The target is a chromosome organization and biogenesis-related protein from Trichosporon asahii var. asahii.

Target sequence: MADPSSSGSGPRQLPVNLFTRSDSYAIPQSTYFIPADWRRFQLSELINKVLGHGGDSGVAPVPFDFVVEGEVLRGSLENWVKRHRGDDEETAISIEYMQSVMPPTEAGRWEQEDWVSGISLQRKG

Starting minibinder: PPFPLTEEEREFLRELRRYSPGGYRYMMRVLNAPPGEVSEEEKRQAMQAQMVFHRAVREMAAQQ

Predicted starting complex, target first:
Amino acid sequence: MADPSSSGSGPRQLPVNLFTRSDSYAIPQSTYFIPADWRRFQLSELINKVLGHGGDSGVAPVPFDFVVEGEVLRGSLENWVKRHRGDDEETAISIEYMQSVMPPTEAGRWEQEDWVSGISLQRKG
Amino acid sequence: PPFPLTEEEREFLRELRRYSPGGYRYMMRVLNAPPGEVSEEEKRQAMQAQMVFHRAVREMAAQQ
Repeated sequence: MADPSSSGSGPRQLPVNLFTRSDSYAIPQSTYFIPADWRRFQLSELINKVLGHGGDSGVAPVPFDFVVEGEVLRGSLENWVKRHRGDDEETAISIEYMQSVMPPTEAGRWEQEDWVSGISLQRKG
Repeated sequence: PPFPLTEEEREFLRELRRYSPGGYRYMMRVLNAPPGEVSEEEKRQAMQAQMVFHRAVREMAAQQ
């Protein structure tokens, strides 16, 4: 017999508190619910959409980076939650966003190219 | 909730209950809070902000 309940195929949503140091990019402070599999790109697009950037607005989209409780977001939100919170999905995740210093590119590519096998030029530079 | 919700707001809450049960409990706690803790205006503003995010999320998903 087929299971009458969904097999958990729908995307889960995670509670997040989004904040920024920049008054020009501030959104109303609240807990928002964001699909758990979203990454920096989707979060950046969401912030721009909420701020009204892009489209016919005359304001170009701003690239954003995200810091989750002191750690730069590199994967999905659910990956961060699994590593740091286990199964606790009720505690809101504090995420700071900020204008990216560099244009959006393949993030981390330069780090991989420069620091294979644990050799780090940052330690020598 | 202490005030009527639009159909879109009801759909948002139904989706939240299904895909973020903790988030649903949070929202219901806010909406049902005593007026001394969360005023009805604050509840409406919170819901309005949620709907802005919800619509943005739906638009992005529809463009996939």

All structures and outcomes here are computed predictions, and none has been confirmed by experiment.

The first candidate carries Q50I in binder helix 3. By the model's reckoning, it binds about as well as the starting design, which remains the incumbent. Glutamine hydrogen-bonds to target S30 and the T31 backbone and lies against Y32 and F33. Isoleucine keeps only Y32, while binder A49 gains target P28. Nonpolar contact may offset the lost bonds.

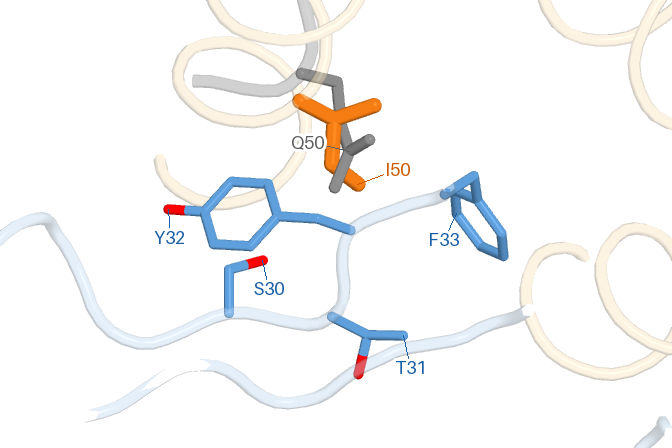
Q50I beside target S30, T31, Y32 and F33, with the old side chain gray, the new one orange and target residues blue. These views use one predicted model apiece and draw its polar contacts as dashes; the text goes by what most predictions agree on, which may be fewer bonds.

Against the incumbent, Y19N in helix 1 is predicted to give a better binder, and it is carried forward. Tyrosine rests on target G10 and P11, whereas asparagine touches P11 and Q13. Both form a backbone-to-backbone hydrogen bond with target Q13, so a smaller side chain may simply sit more comfortably beside this stretch.

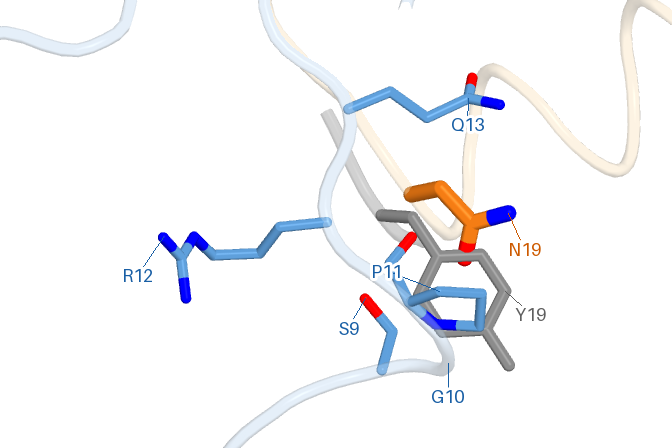
Y19N with target residues S9 to Q13.

Once R18K and F53Q are made, the modelled interaction is severely undermined, with no reliable placement of the binder. Binder R18 had no lasting target contact, but F53 in helix 3 filled a hydrophobic pocket of target L18, I27, Y32, L46 and V50. Putting a polar amide there is the likelier cause.

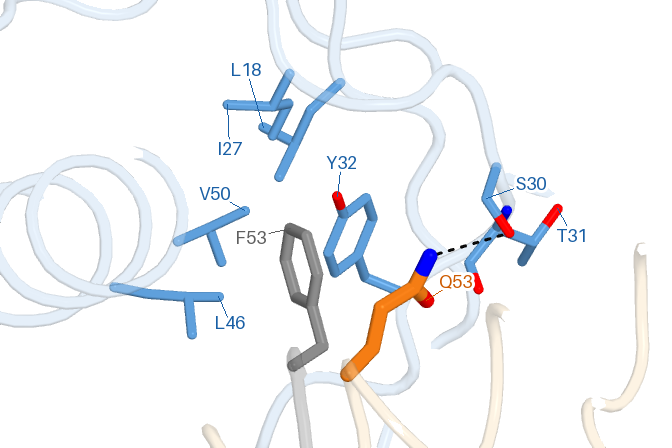
F53Q with target L18, I27, Y32, L46 and V50.

If L16T and V57P go ahead, the incumbent is expected to be by far the better binder. The model cannot settle on a binding mode. Binder L16 had covered target F33, and V57 had met target P35, W38 and L46. Threonine offers less nonpolar surface and proline tends to break helices, so either could be responsible.

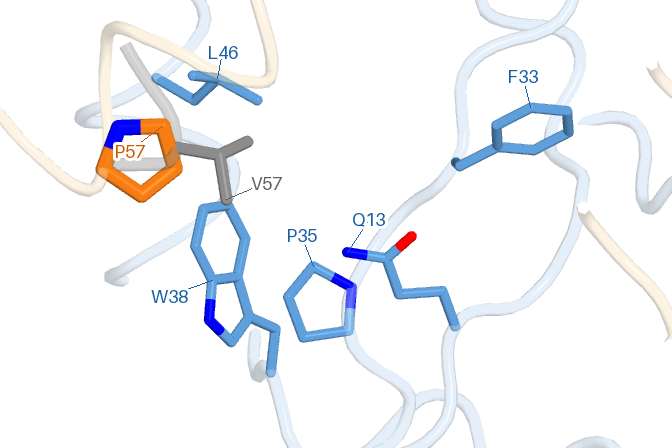
V57P with target F33, P35, W38 and L46.

The candidate with A49V and Q63W, both in helix 3, is predicted to bind less tightly than the incumbent. Valine adds target P28 to alanine's contact with Y32, while tryptophan loses glutamine's faint contact with target E45 and K49. The contacts give no clear reason for the decline.

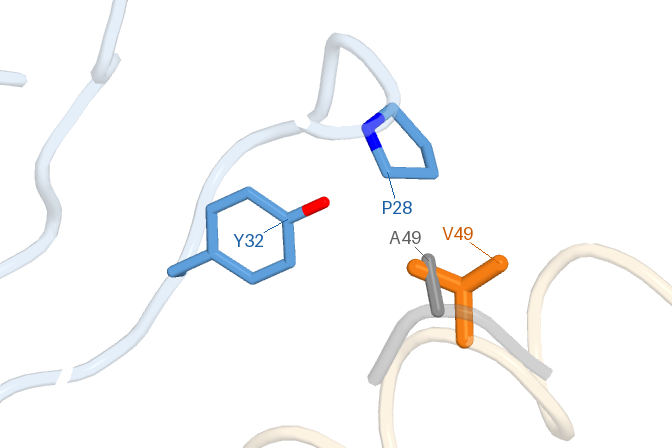
A49V with target P28 and Y32.

By the model's reckoning, F53Y makes a much weaker binder than the incumbent, with no dependable bound structure. The only addition is a hydroxyl on the ring that occupied the pocket around target L46 and V50. The pocket probably lacks either room or a hydrogen-bond partner for it.

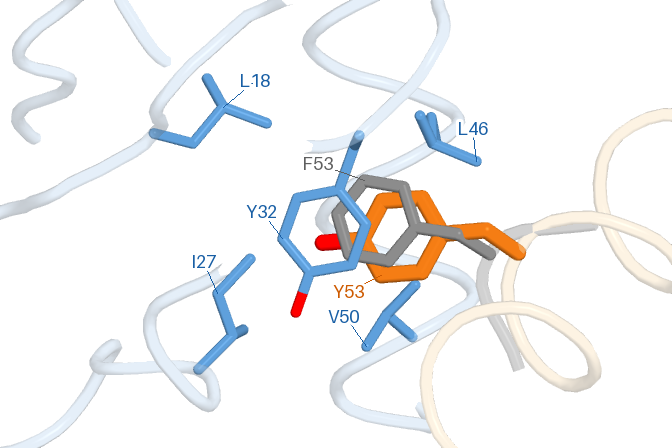
F53Y with target L18, I27, Y32, L46 and V50.

Against the incumbent, Q50N with A61E is predicted to improve binding, and both mutations are kept. The shorter amide retains the hydrogen bonds to target S30 and the T31 backbone, along with contact to Y32 and F33. Glutamate, near the end of helix 3, grazes target P35 and W38, where alanine had no steady partner. Either mutation could supply the gain.

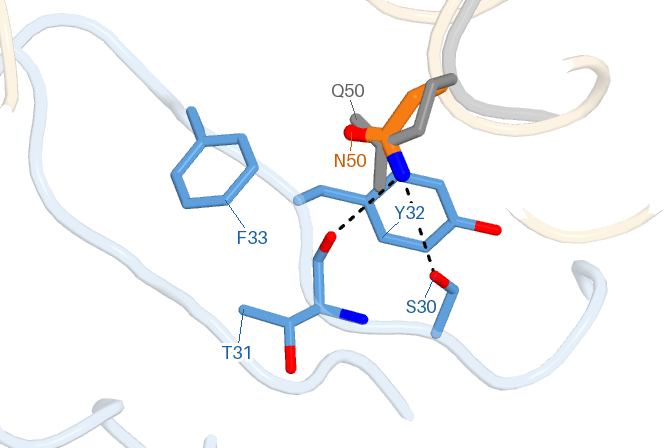
Q50N with target S30, T31, Y32 and F33.

Once N19L and Y26F are made, the modelled interaction is about as strong as before, and the incumbent stays. Leucine keeps the backbone bond and contact with target Q13, and phenylalanine in helix 2 lies on target T31 as tyrosine did. Neither the amide nor the hydroxyl appears essential here.

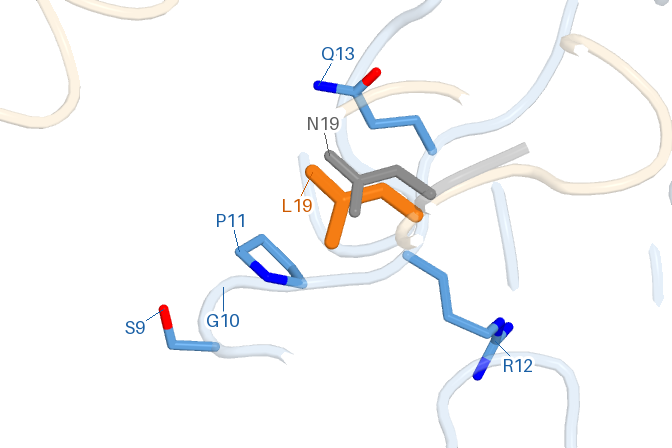
N19L with target residues S9 to Q13.

If L16V and A49V go ahead, the incumbent is expected to remain the better binder. The valines keep the existing contacts, with target F33 at position 16 and target P28 and Y32 at position 49. Binder R29 gains a salt bridge to target E90, while binder V52 loses target V50. Valine's modest helix propensity may contribute, though neither mutation is isolated.

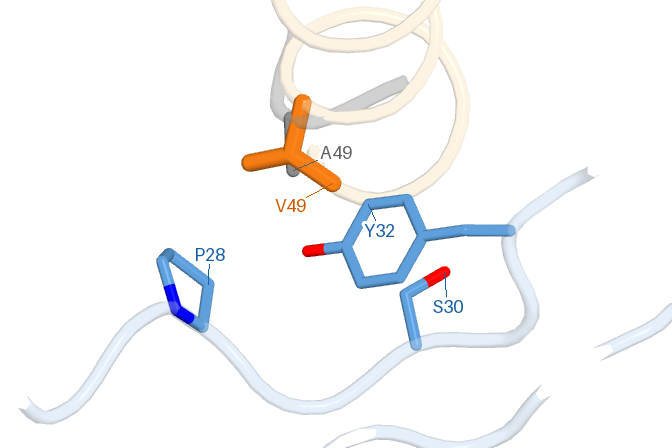
A49V with target P28, S30 and Y32.

The candidate with E15D and F53L is predicted to bind more tightly than the incumbent and replaces it. Aspartate in helix 1 brushes target Q13, which glutamate did not steadily reach. Leucine keeps target Y32, L46 and V50 but gives up L18 and I27. Binder V52 loses target V50, while binder N19 gains contact and a backbone bond with target R12. A smaller hydrophobe may let the binder seat better, although D15 could share the credit.

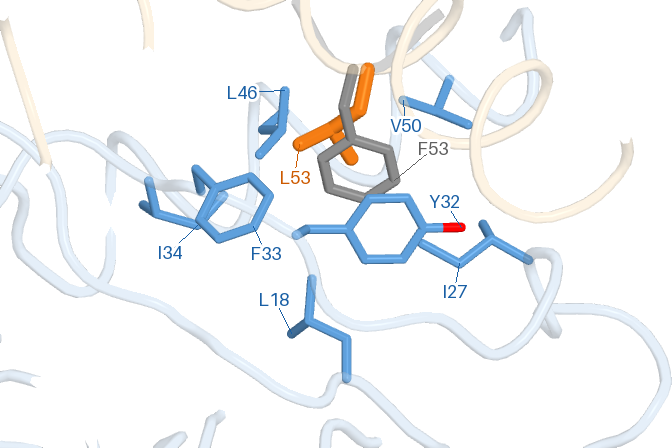
F53L with target L18, I27, Y32, L46 and V50.

By the model's reckoning, A46L with V57F gives a far weaker binder than the incumbent. Leucine in helix 3 only skims target S30 and T31, much as alanine skimmed S30. Phenylalanine keeps target P35 and W38 but loses L46. Binder V52 regains target V50, yet F12 leaves target F33 and N19 leaves target R12, suggesting that added bulk on helix 3 displaces helix 1.

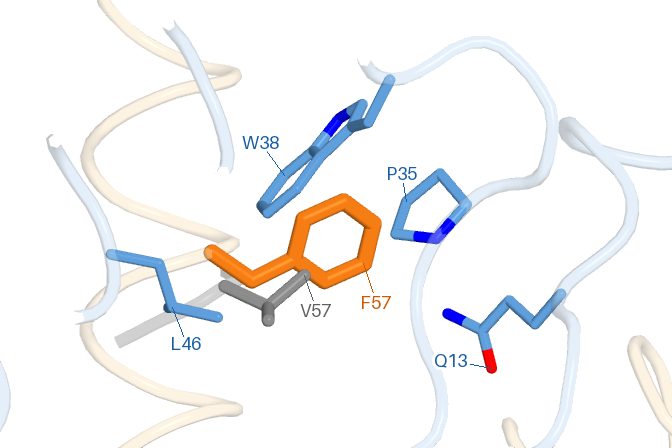
V57F with target P35, W38 and L46.

Against the incumbent, Y26Q is predicted to leave a poorer binder. Tyrosine lies against target T31 and hydrogen-bonds to it in this design, whereas glutamine makes only glancing contact with target P15, T31, E90 and A92. Since phenylalanine was tolerated alongside N19L, the ring probably matters more than the hydroxyl.

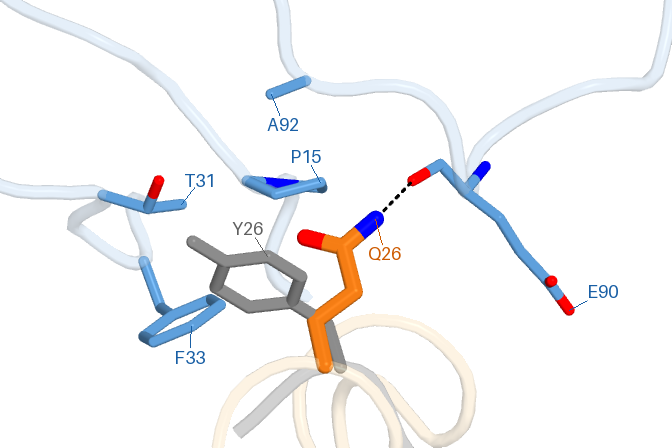
Y26Q with target P15, T31, E90 and A92.

Once E61S is made, the modelled interaction is weakened. Serine loses glutamate's light contact with target P35 and W38, and the distant binder N19 lets go of target R12. Glutamate may help through its reach or by stabilizing the helix, as its direct contact is slight.

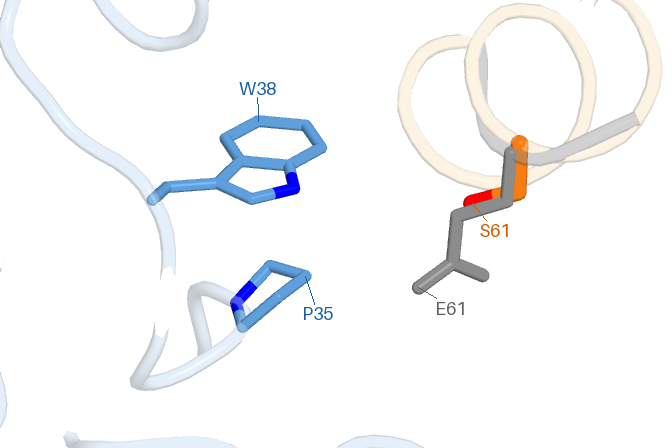
E61S with target P35 and W38.

If L53F and E61N go ahead, the incumbent is expected to bind better. Phenylalanine recovers target L18 and I27, while asparagine only grazes target W38 and drops P35. Binder N19 loses target R12, and binder N50 loses its bond to target S30. Fuller pocket contact does not ensure a gain, although replacing E61 could explain the decline alone.

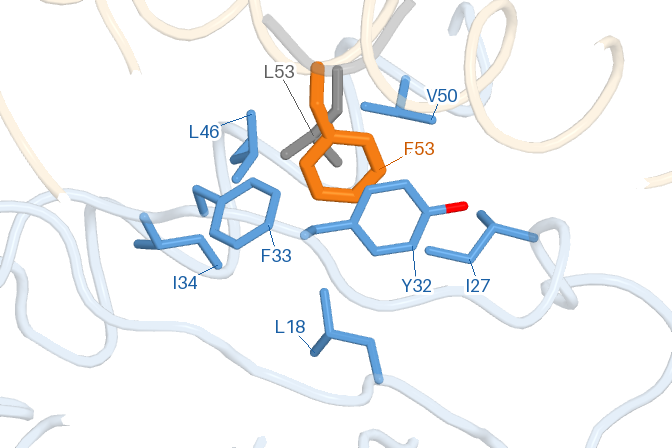
L53F with target L18, I27, Y32, L46 and V50.

The candidate with L16M and G23A is predicted to bind far less tightly than the incumbent. Methionine loses leucine's contact with target F33, while alanine in helix 2 presses on that ring, which glycine only brushed. Binder Y26 gains target F33 and S20 gains a bond to target Q13, but F12 loses F33 and N19 loses target R12. The extra methyl may crowd the space the ring needs.

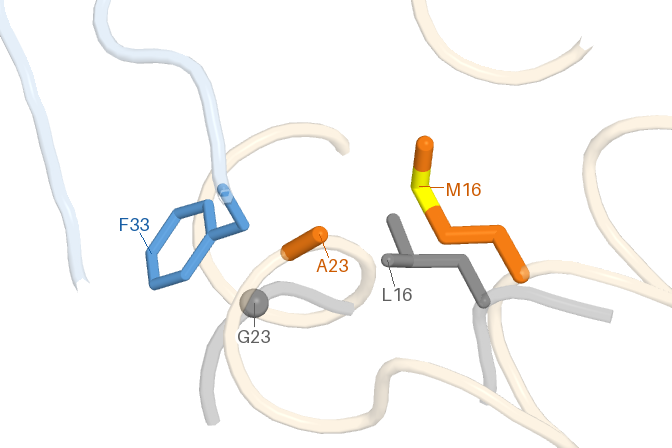
L16M and G23A with target F33, the old binder laid onto the new pose.

By the model's reckoning, N19M with G23S makes a much weaker binder than the incumbent. Methionine loses the backbone bonds to target R12 and Q13. Serine touches target Y32 and bonds to the F33 backbone, but the binder shifts, taking its F12 and L16 off the F33 ring. Crowding at position 23 is again plausible, though not isolated.

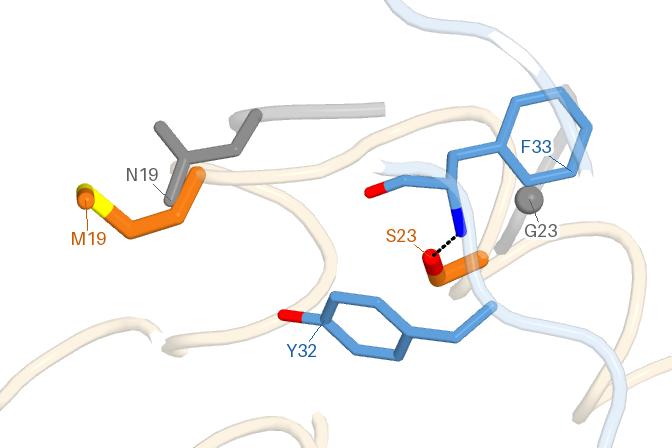
N19M and G23S with target Y32 and F33, the old binder laid onto the new pose.

Against the incumbent, Y26R with A49G is predicted to give a far poorer binder. Arginine trades tyrosine's hold on target T31 for faint contact with T31, E90 and A92, forming no salt bridge. Glycine loses target P28 and nearly loses Y32. The bonds from binder N19 to target R12 and binder N50 to target S30 also go, consistent with a generally looser fit.

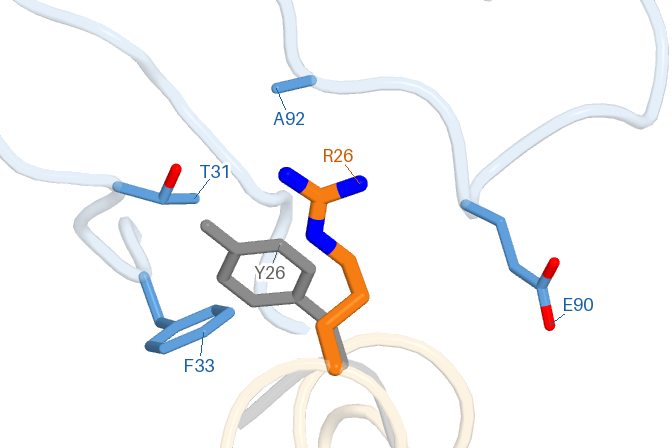
Y26R with target T31, E90 and A92.

Once L16M and Y26A are made, the modelled interaction is badly undermined, and the binder's position becomes uncertain. Alanine cannot replace the ring against target T31, and methionine may cover target F33 less well than leucine. The two effects cannot be separated.

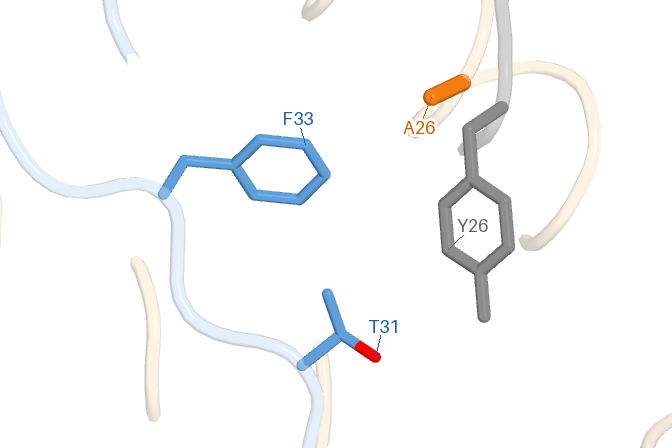
Y26A with target T31 and F33.

If V52L and A56I go ahead in helix 3, the incumbent is expected to be the better binder. Leucine, like valine, only skims target V50, while isoleucine adds target L46 and V50 to alanine's contact with K49. Binder S20 and Y26 gain hydrogen bonds, but F12 and L16 lose target F33, and N19 loses its bond to target R12. Local bulk seems to come at the expense of helix 1.

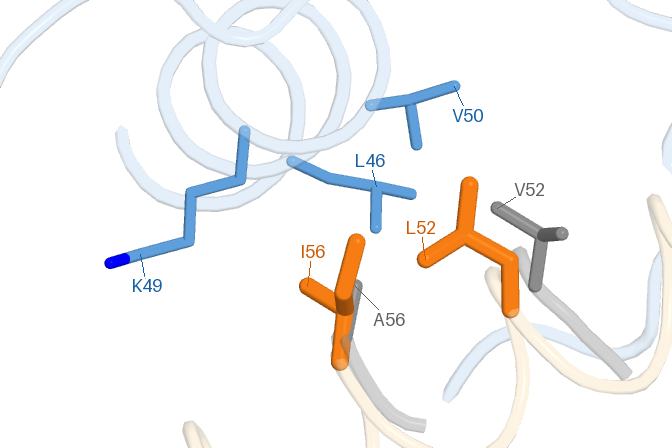
A56I and V52L with target L46, K49 and V50.

The best design overall carries E15D, Y19N, Q50N, F53L and A61E. It has a confidently modelled interface and is predicted to bind far better than the start.

Final sequence: PPFPLTEEEREFLRDLRRNSPGGYRYMMRVLNAPPGEVSEEEKRQAMQANMVLHRAVREMEAQQ

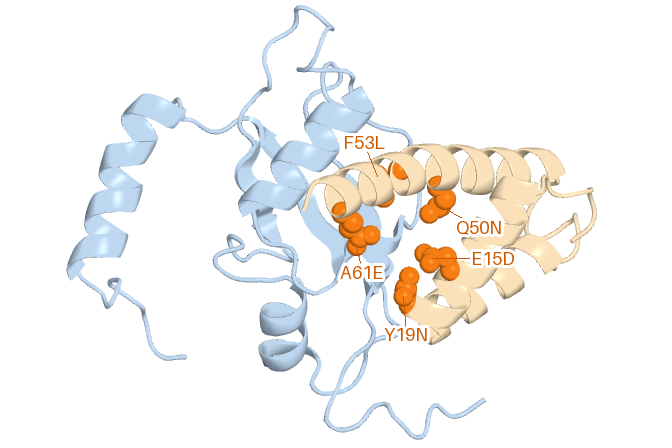
The final complex, with the target pale blue, the binder pale orange and side chains that differ from the start as orange spheres.

The predictions favor a nonpolar side chain at binder position 53, with leucine in the best design, against target Y32, L46 and V50. Around it, compact A49, A56 and V57 fit the target, while M60 lies across target W38 and the neighboring helix. Binder F12, L16 and M27 cover target F33, with glycine at position 23 apparently leaving it room. Position 26 prefers an aromatic ring against target T31.

Among polar contacts, the favored design has backbone bonds from N19 to target R12 and Q13, and an amide at position 50 bonding to target S30 and T31, although isoleucine was tolerated there. Binder R25 and E59 form salt bridges with target E90 and K49, and glutamate beats serine at position 61. The predictions argue against polar groups at position 53, removing the ring at 26, proline within helix 3, and extra bulk that wins local contacts while pulling helix 1 away from target F33 and R12.